User: A glutamate flanked by two serines sits on a strand of my target, a heavy-metal-associated domain-containing protein from Candidatus Scalindua sp. What would suit a nanobody against this surface?

The target: MLKQKNITVEITGMSCASCAQKIESAIGNAEGVSESIVNFATRKATVTGSVSAEEIHKIIEDLSYSVVKDEALAVSEESSSPS

The starting nanobody: QVQLVESGGGLVQPGGSLRLSCAASGISVSGNSVGWYRQAPGKQRELVARSLRNGNIKYADSVKGRFTISRDNDKSTVYLQMNSLKPEDTAVYYCNIIWFDPYYEDLENSWGQGTQVTVSS

Backbone model:
């Protein structure tokens, strides 16, 4: 069965719109990717498919760009009071 | 509002051919990832073919060399040409488009209702 999930990553080091297109194409060529969009203005890549975030990070880093390491997910479980 | 309407399914003899069409409204097929999936009785839905926005095309191993995905951007239509059909190709075929929704800033999936393909003598 095909397992699909949406992954959003923020990218640093993009200096122009053609950089975004290069990253977008590289991600789209990877196994398991159903679609990728890289937005230069927002510096975000949105990817869907059966691919992991780790694989997407590697592709971006292999192109000499960086992924913003932001662990601030919208999940509040760590903010639960230990009271 | 995005709508996908499949057509072209039917009953065909083994070795025959069918061409499925998927007309998209409310969205362009240009610049978006489009694909065909199928679900046979008692089986899970599986990828058949996908054409990504970067031009890459992916096929299930079971259909390589027999099926061809294509699109006509001017008609907002996605096709699946199915040749050398076998009884195991019998399934409901679903069209899928993946598109970026700028309001939610995320990728969205849209599906058709499916078209039945039956390969039997």
């Amino acid at each position: 069965m095909l397992k699909q999930k949406n992954i959003t990553v923020e990218i640093t080091g993009m200096s122009c719109a053609s950089c975004a297109q290069k990253i977008e194409s590289a991600i789209g060529n990877a196994e398991g990717v159903s679609e990728s969009i890289v937005n230069f203005a927002t510096r975000k890549a949105t990817v869907t498919g059966s691919v992991s975030a780790e694989e997407i990070h590697k592709i971006i880093e292999d192109l000499s760009y960086s992924v913003v390491k932001d662990e601030a997910l919208a999940v509040s479980e760590e903010s639960s009071s230990p009271s | 509002q995005v709508q996908l309407v499949e057509s072209g399914g039917g009953l065909v003899q083994p070795g025959g051919s069918l061409r499925l069409s998927c007309a998209a409204s409310g969205i362009s097929v240009s610049g978006n990832s489009v694909g065909w999936y199928r679900q046979a009785p008692g089986k899970q839905r599986e990828l058949v073919a996908r054409s990504l926005r970067n031009g890459n095309i992916k096929y299930a191993d079971s259909v390589k060399g027999r099926f061809t995905i294509s699109r006509d951007n001017d008609k907002s239509t996605v096709y699946l040409q199915m040749n050398s059909l076998k009884p195991e190709d019998t399934a409901v075929y679903y069209c899928n488009i993946i598109w970026f929704d700028p309001y939610y800033e995320d990728l969205e999936n849209s599906w058709g209702q499916g078209t039945q393909v039956t390969v039997s003598s």

Model: The starting design, our first template, has no reliably modelled position on the target. Every structure here is computed, and every verdict on binding is a prediction drawn from a modelled interface, not a measurement. Numbering runs sequentially along each chain and follows no antibody scheme.

User: What happens with N54->D in the binder's CDR2 and L107->Y in its CDR3?

Model: Neither old residue has contacts that can be trusted. The variant is predicted to bind worse, and it too lacks a dependable pose, so contacts cannot explain the drop. The template stays.

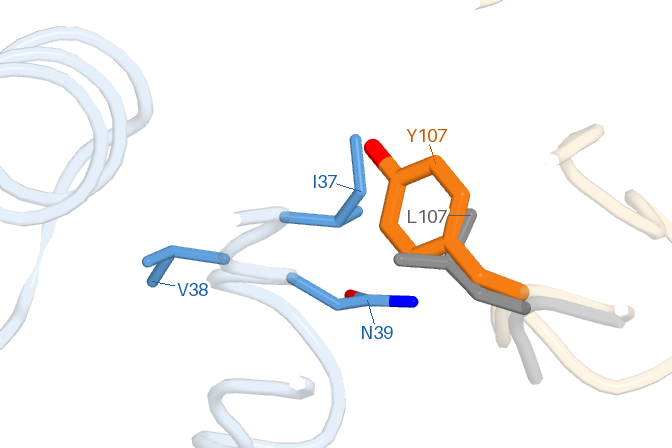
L107->Y, with the old binder laid onto the new pose, showing the old side chain in gray, the new in orange and target I37, V38 and N39 in blue. Dashes in these pictures mark polar contacts in a single prediction; the discussion ignores those that don't recur across predictions.

User: And R53->I in CDR2 together with L107->F?

Model: Again, the old residues have no known partners. This pair is expected to help greatly, and the variant becomes the template.

A defined pose now appears. Binder I53 rests against target E35, the glutamate you describe, and makes a backbone hydrogen bond to it. Binder F107 makes a backbone hydrogen bond to target N6 and lies across E35, S36, I37, T46, V47 and T48. A flat, nonpolar ring plausibly suits this stretch of strands, though the two edits share the credit.

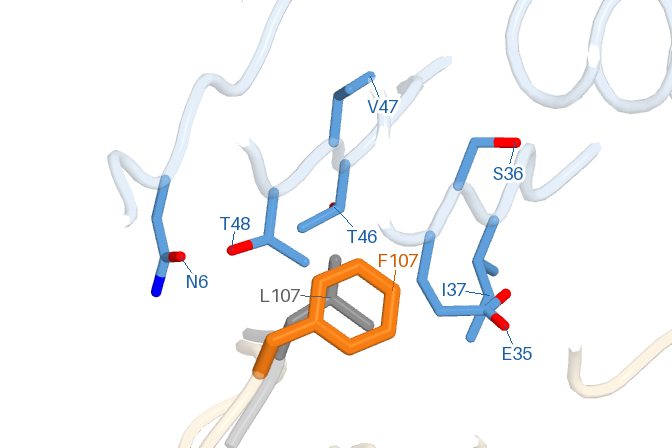
L107->F with target N6, E35, S36, I37, T46, V47 and T48.

User: What about I53->V?

Model: I53 has both packing and a backbone hydrogen bond with target E35. With valine, the design is predicted to bind far worse and can no longer be placed reliably. Valine is only one carbon smaller and offers the same backbone, which suggests that isoleucine's extra reach helps seat the loop. I53 is kept.

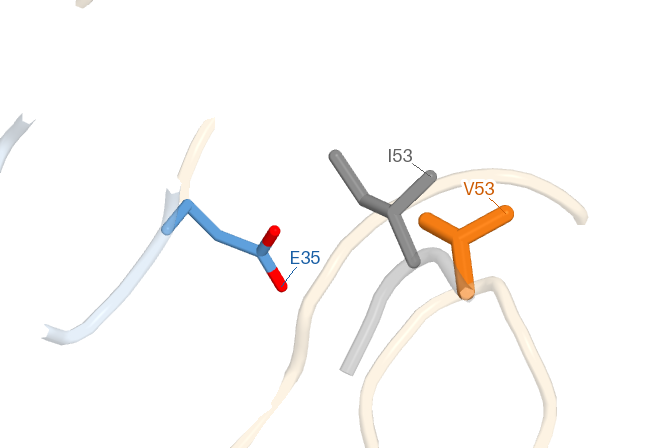
I53->V near target E35, with the variant laid onto the earlier pose.

User: How do S33->D in CDR1 and F100->W in CDR3 fare?

Model: Binder S33 touches target E35 and hydrogen bonds to it, while F100 leans on target I37 and T46. The edits are expected to hurt badly, and no clear pose remains. Aspartate may be repelled by E35, and tryptophan may be too bulky, but their effects cannot be separated.

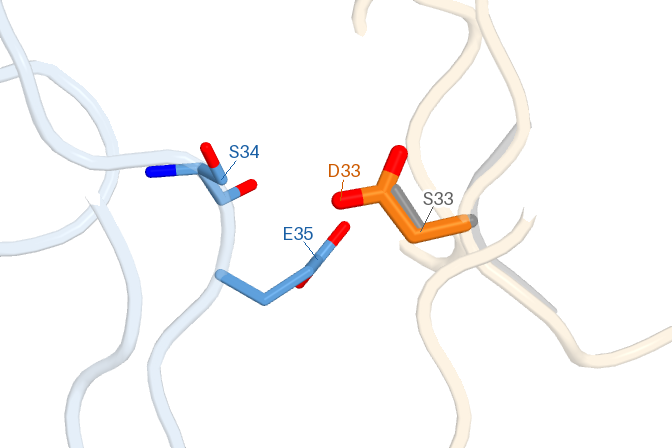
S33->D near target S34 and E35, with the variant laid onto the earlier pose.

User: What does L52->V do in CDR2?

Model: L52 also lies against target E35. Predicted binding is far worse with valine, and the binder's placement becomes uncertain. A shorter side chain that branches next to the backbone may fail to reach the target, or may alter the loop's shape.

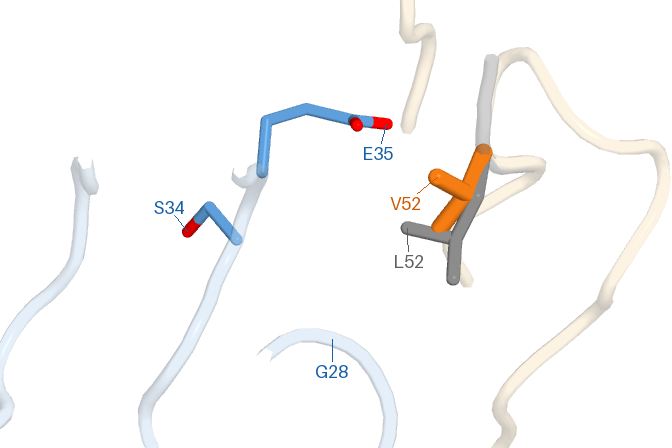
L52->V near target G28, S34 and E35, with the variant laid onto the earlier pose.

User: And L52->Q?

Model: This replaces the same leucine, whose partner is target E35. The variant is predicted to bind better, so Q52 joins I53 and F107 in the template.

Glutamine still touches E35 and adds hydrogen bonds to the backbone of target G28, in a helix, and S34, on the strand. Binder I98 loses its contact with E35. The likely advantage is a side chain long enough to pack, with an amide tip that can bond where leucine cannot.

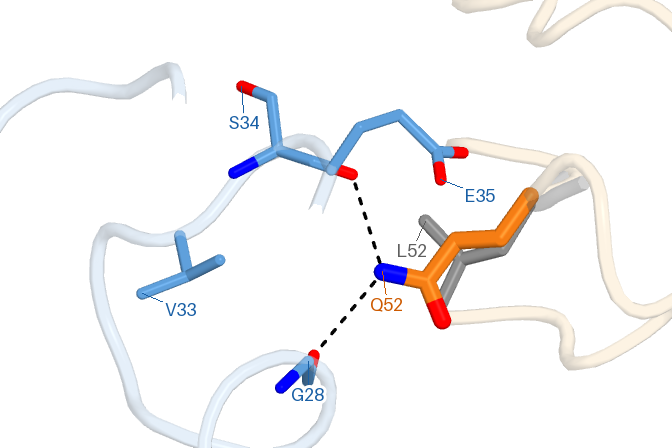
L52->Q with target G28, V33, S34 and E35.

User: Suppose Q52->P is combined with F107->L.

Model: Q52 bonds to the backbone of target G28 and S34 and touches E35. F107 covers the strands at target E35 to I37 and T46 to T48, with a backbone bond to N6. Changing both is expected to hurt severely, and leaves no trustworthy pose. Proline has no side-chain amide and restricts the backbone, while leucine lacks the ring, so either could contribute.

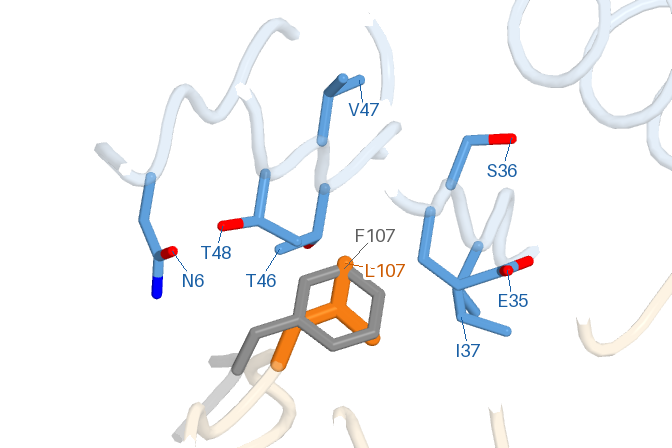
F107->L with target N6, E35 to I37 and T46 to T48.

User: What about E105->F in CDR3?

Model: E105 only grazes target T46 in this template. The edit is expected to make little difference, and it is not carried forward. F105 does settle against target N39, K44, A45 and T46, so a wider footprint need not improve a prediction. Perhaps the new packing merely offsets the loss of a negative charge near K44.

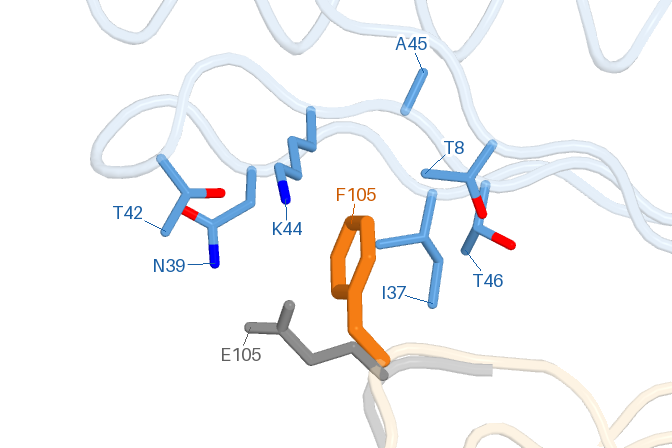
E105->F with target T8, I37, N39, T42, K44, A45 and T46.

User: What does F107->L do alone?

Model: It removes the ring spanning target E35 to I37 and T46 to T48. The design is predicted to bind worse, so F107 stays.

Leucine keeps the backbone bond to N6 and the contacts with E35, T46, V47 and T48, but misses S36 and I37. Binder F100 also loses target T46, while I98 regains E35. Leucine seems too small to cover the whole patch. The drop is milder than when Q52->P accompanies it, suggesting that proline does harm of its own.

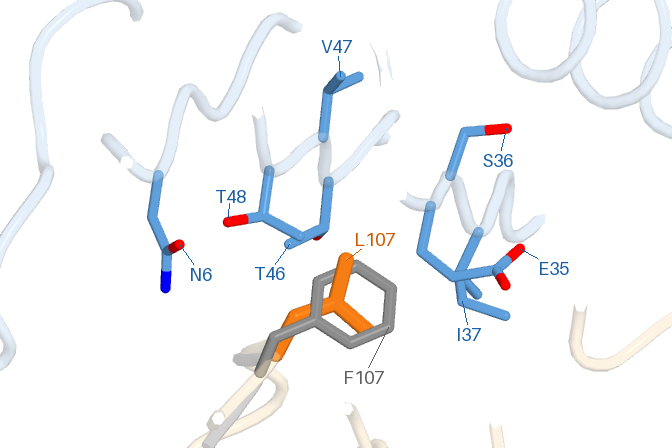
F107->L beside target N6, E35, S36, I37, T46, V47 and T48.

User: How about R50->G in CDR2?

Model: R50 rests against target S34. Removing its side chain is expected to hurt a great deal. Glycine makes no lasting contact with the target, and binder S33 loses its hydrogen bond to E35. Arginine may therefore support the neighbouring binder residues as well as making its own contact.

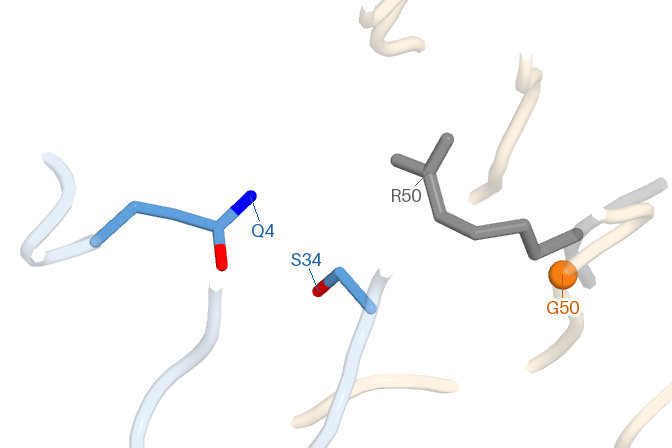
R50->G with target Q4 and S34.

User: And reversing a charge in CDR3 with D106->K?

Model: D106 touches target N6 and hydrogen bonds to it. The reversal is expected to help, and K106 enters the template.

Lysine stays against N6 without the hydrogen bond, and binder I98 picks up contact with E35 again. Those changes do not clearly explain the gain. The target sequence has more acidic than basic residues, so a better overall charge match is one possibility.

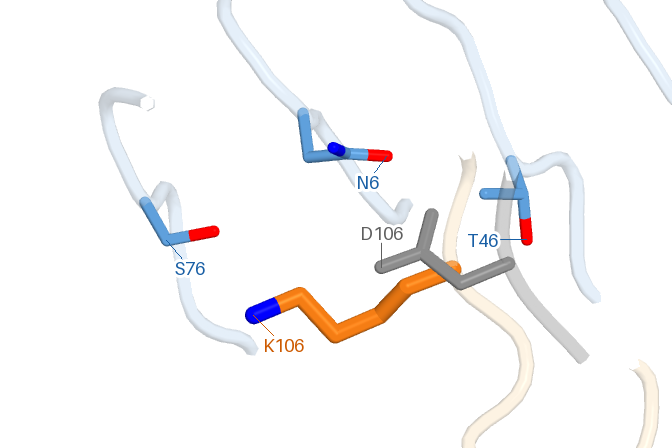
D106->K with target N6, T46 and S76.

User: What happens with F107->N?

Model: F107 still bonds through the backbone to target N6 and covers the strands around I37 and T46. This variant is predicted to bind far worse, with no dependable pose. Asparagine is small and polar, so it probably cannot supply the nonpolar cover that leucine partly preserves.

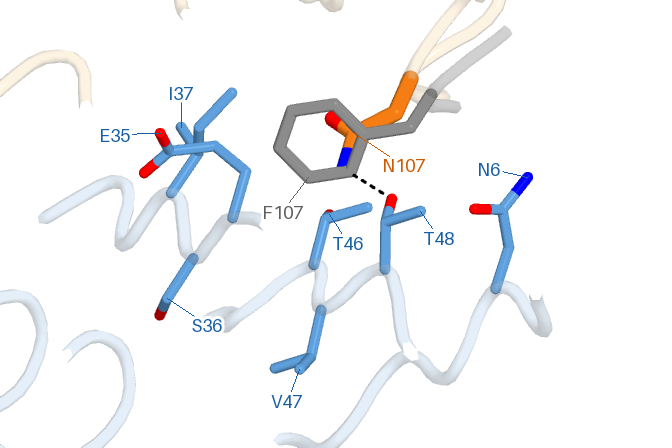
F107->N with target N6, E35 to I37 and T46 to T48.

User: What about R50->Q with F100->N?

Model: R50 contacts target S34, and F100 contacts I37 and T46. Together the edits are expected to hurt heavily.

Q50 only brushes S34, and N100 keeps I37 but loses T46. Binder K106 leaves target N6, although I98 gains S34 and N109 forms hydrogen bonds to target Q4 and T48. The new bonds apparently fail to make up for the lost packing, but neither edit can be blamed alone.

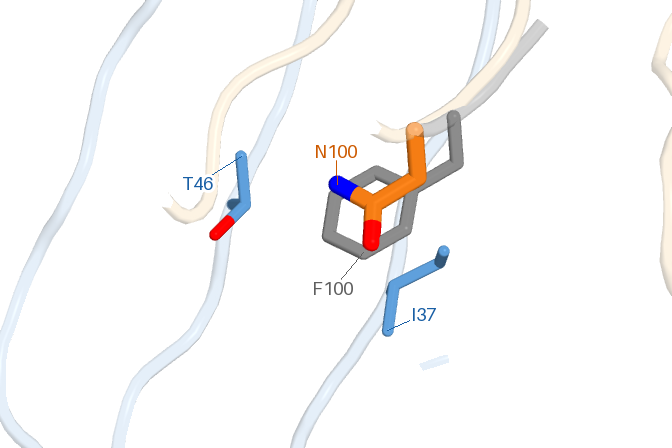
F100->N with target I37 and T46.

User: And N96->D with F107->H, both in CDR3?

Model: N96 makes only glancing contact with target Q4, whereas F107 has its broad strand patch and its bond to N6. The prediction is for much worse binding, and the pose becomes unreliable. Histidine's ring may be too small and polar for the patch, or the new charge at position 96 may be unwelcome.

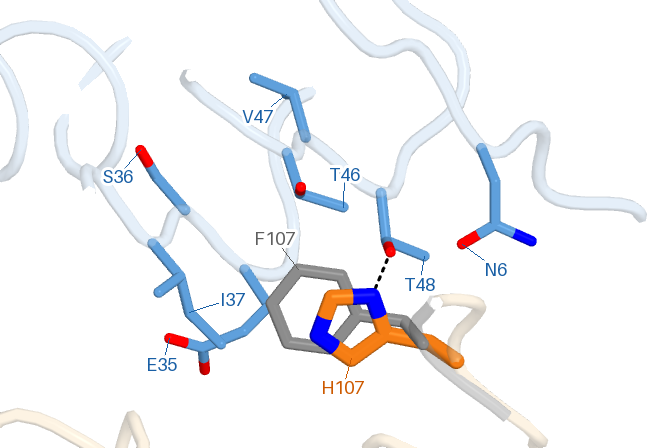
F107->H with target N6, E35 to I37 and T46 to T48.

User: How do S33->L and F100->A fare?

Model: S33 hydrogen bonds to target E35, and F100 sits on I37 and T46. This variant is predicted to bind far worse and finds no convincing placement. Leucine has no hydroxyl and may crowd E35, while alanine removes the ring at position 100. Either loss could be responsible.

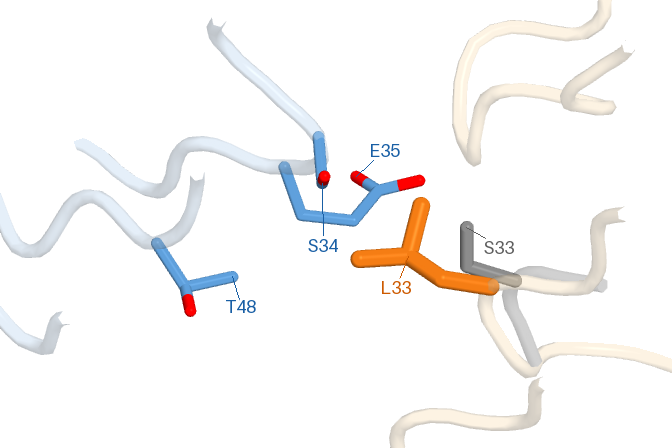
S33->L near target S34, E35 and T48, with the variant laid onto the earlier pose.

User: What about F107->I with N109->A, also in CDR3?

Model: F107 spans target E35 to I37 and T46 to T48, while N109 scarcely reaches Q4. The pair is expected to hurt greatly, so the template stands.

I107 retains the backbone bond to N6 and touches E35, T46, V47 and T48, but like leucine it misses S36 and I37. A109 has no persistent target contact, and binder K106 loses N6. Reduced coverage at position 107 is a plausible cause, though the alanine may contribute.

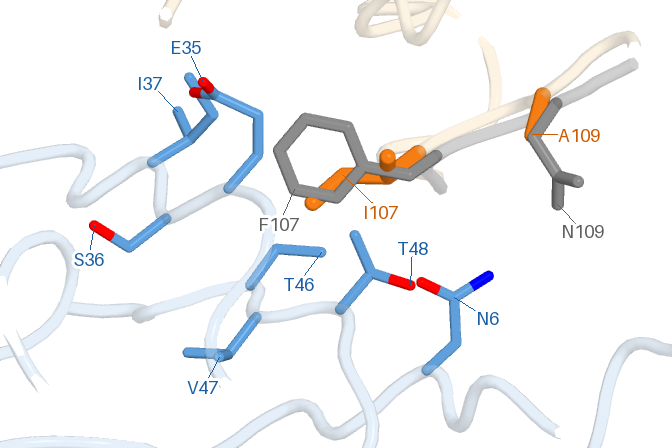
F107->I and N109->A with target N6, E35 to I37 and T46 to T48.

User: Which design comes out best overall?

Model: The one carrying L52->Q, R53->I, D106->K and L107->F. It is predicted to bind far better than the start, with moderate confidence in the modelled interface.

Its sequence: QVQLVESGGGLVQPGGSLRLSCAASGISVSGNSVGWYRQAPGKQRELVARSQINGNIKYADSVKGRFTISRDNDKSTVYLQMNSLKPEDTAVYYCNIIWFDPYYEKFENSWGQGTQVTVSS

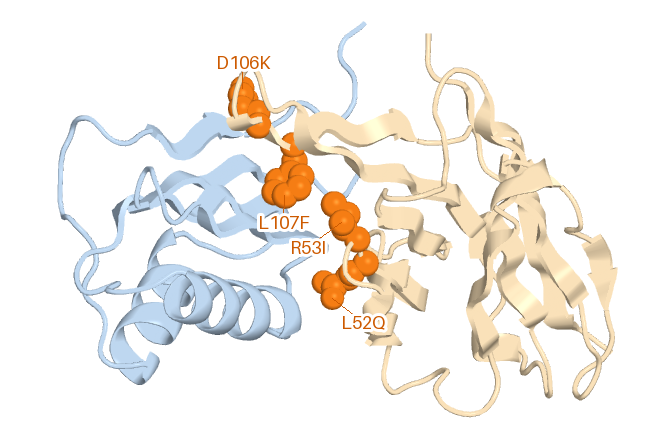
The whole final complex, with the target in pale blue, the binder in pale orange and the side chains that differ from the start as orange spheres.

User: So what does this target want from a binder?

Model: The predictions favor surrounding target E35 and covering the strands beside it. Around E35, that means a small hydrogen-bonding serine at binder position 33, isoleucine at 53, and glutamine at 52 to reach the target's backbone, with the long R50 against target S34. On the strands, they favor phenylalanine at 107, with F100 alongside on target I37 and T46. The case for S33 and F100 is less certain, since both change only in paired edits. At 106, lysine is preferred to aspartate.

Other binder residues complete the modelled interface. E105 forms a salt bridge with target K44, although phenylalanine there does about as well in an earlier template. Framework Y37 and R45 touch target L2, and Y37 bonds to Q4 and S34. Binder N56 bonds to target N29, K58 bonds to the backbone of G28, A30 and V33, and I98 touches E35 and T48. No variant tests these five positions.

The predictions argue against shortening binder positions 50 or 53, placing valine or probably proline at 52, and using a smaller or more polar residue at 107. They favor keeping the central packing intact over simply adding contacts at its edge.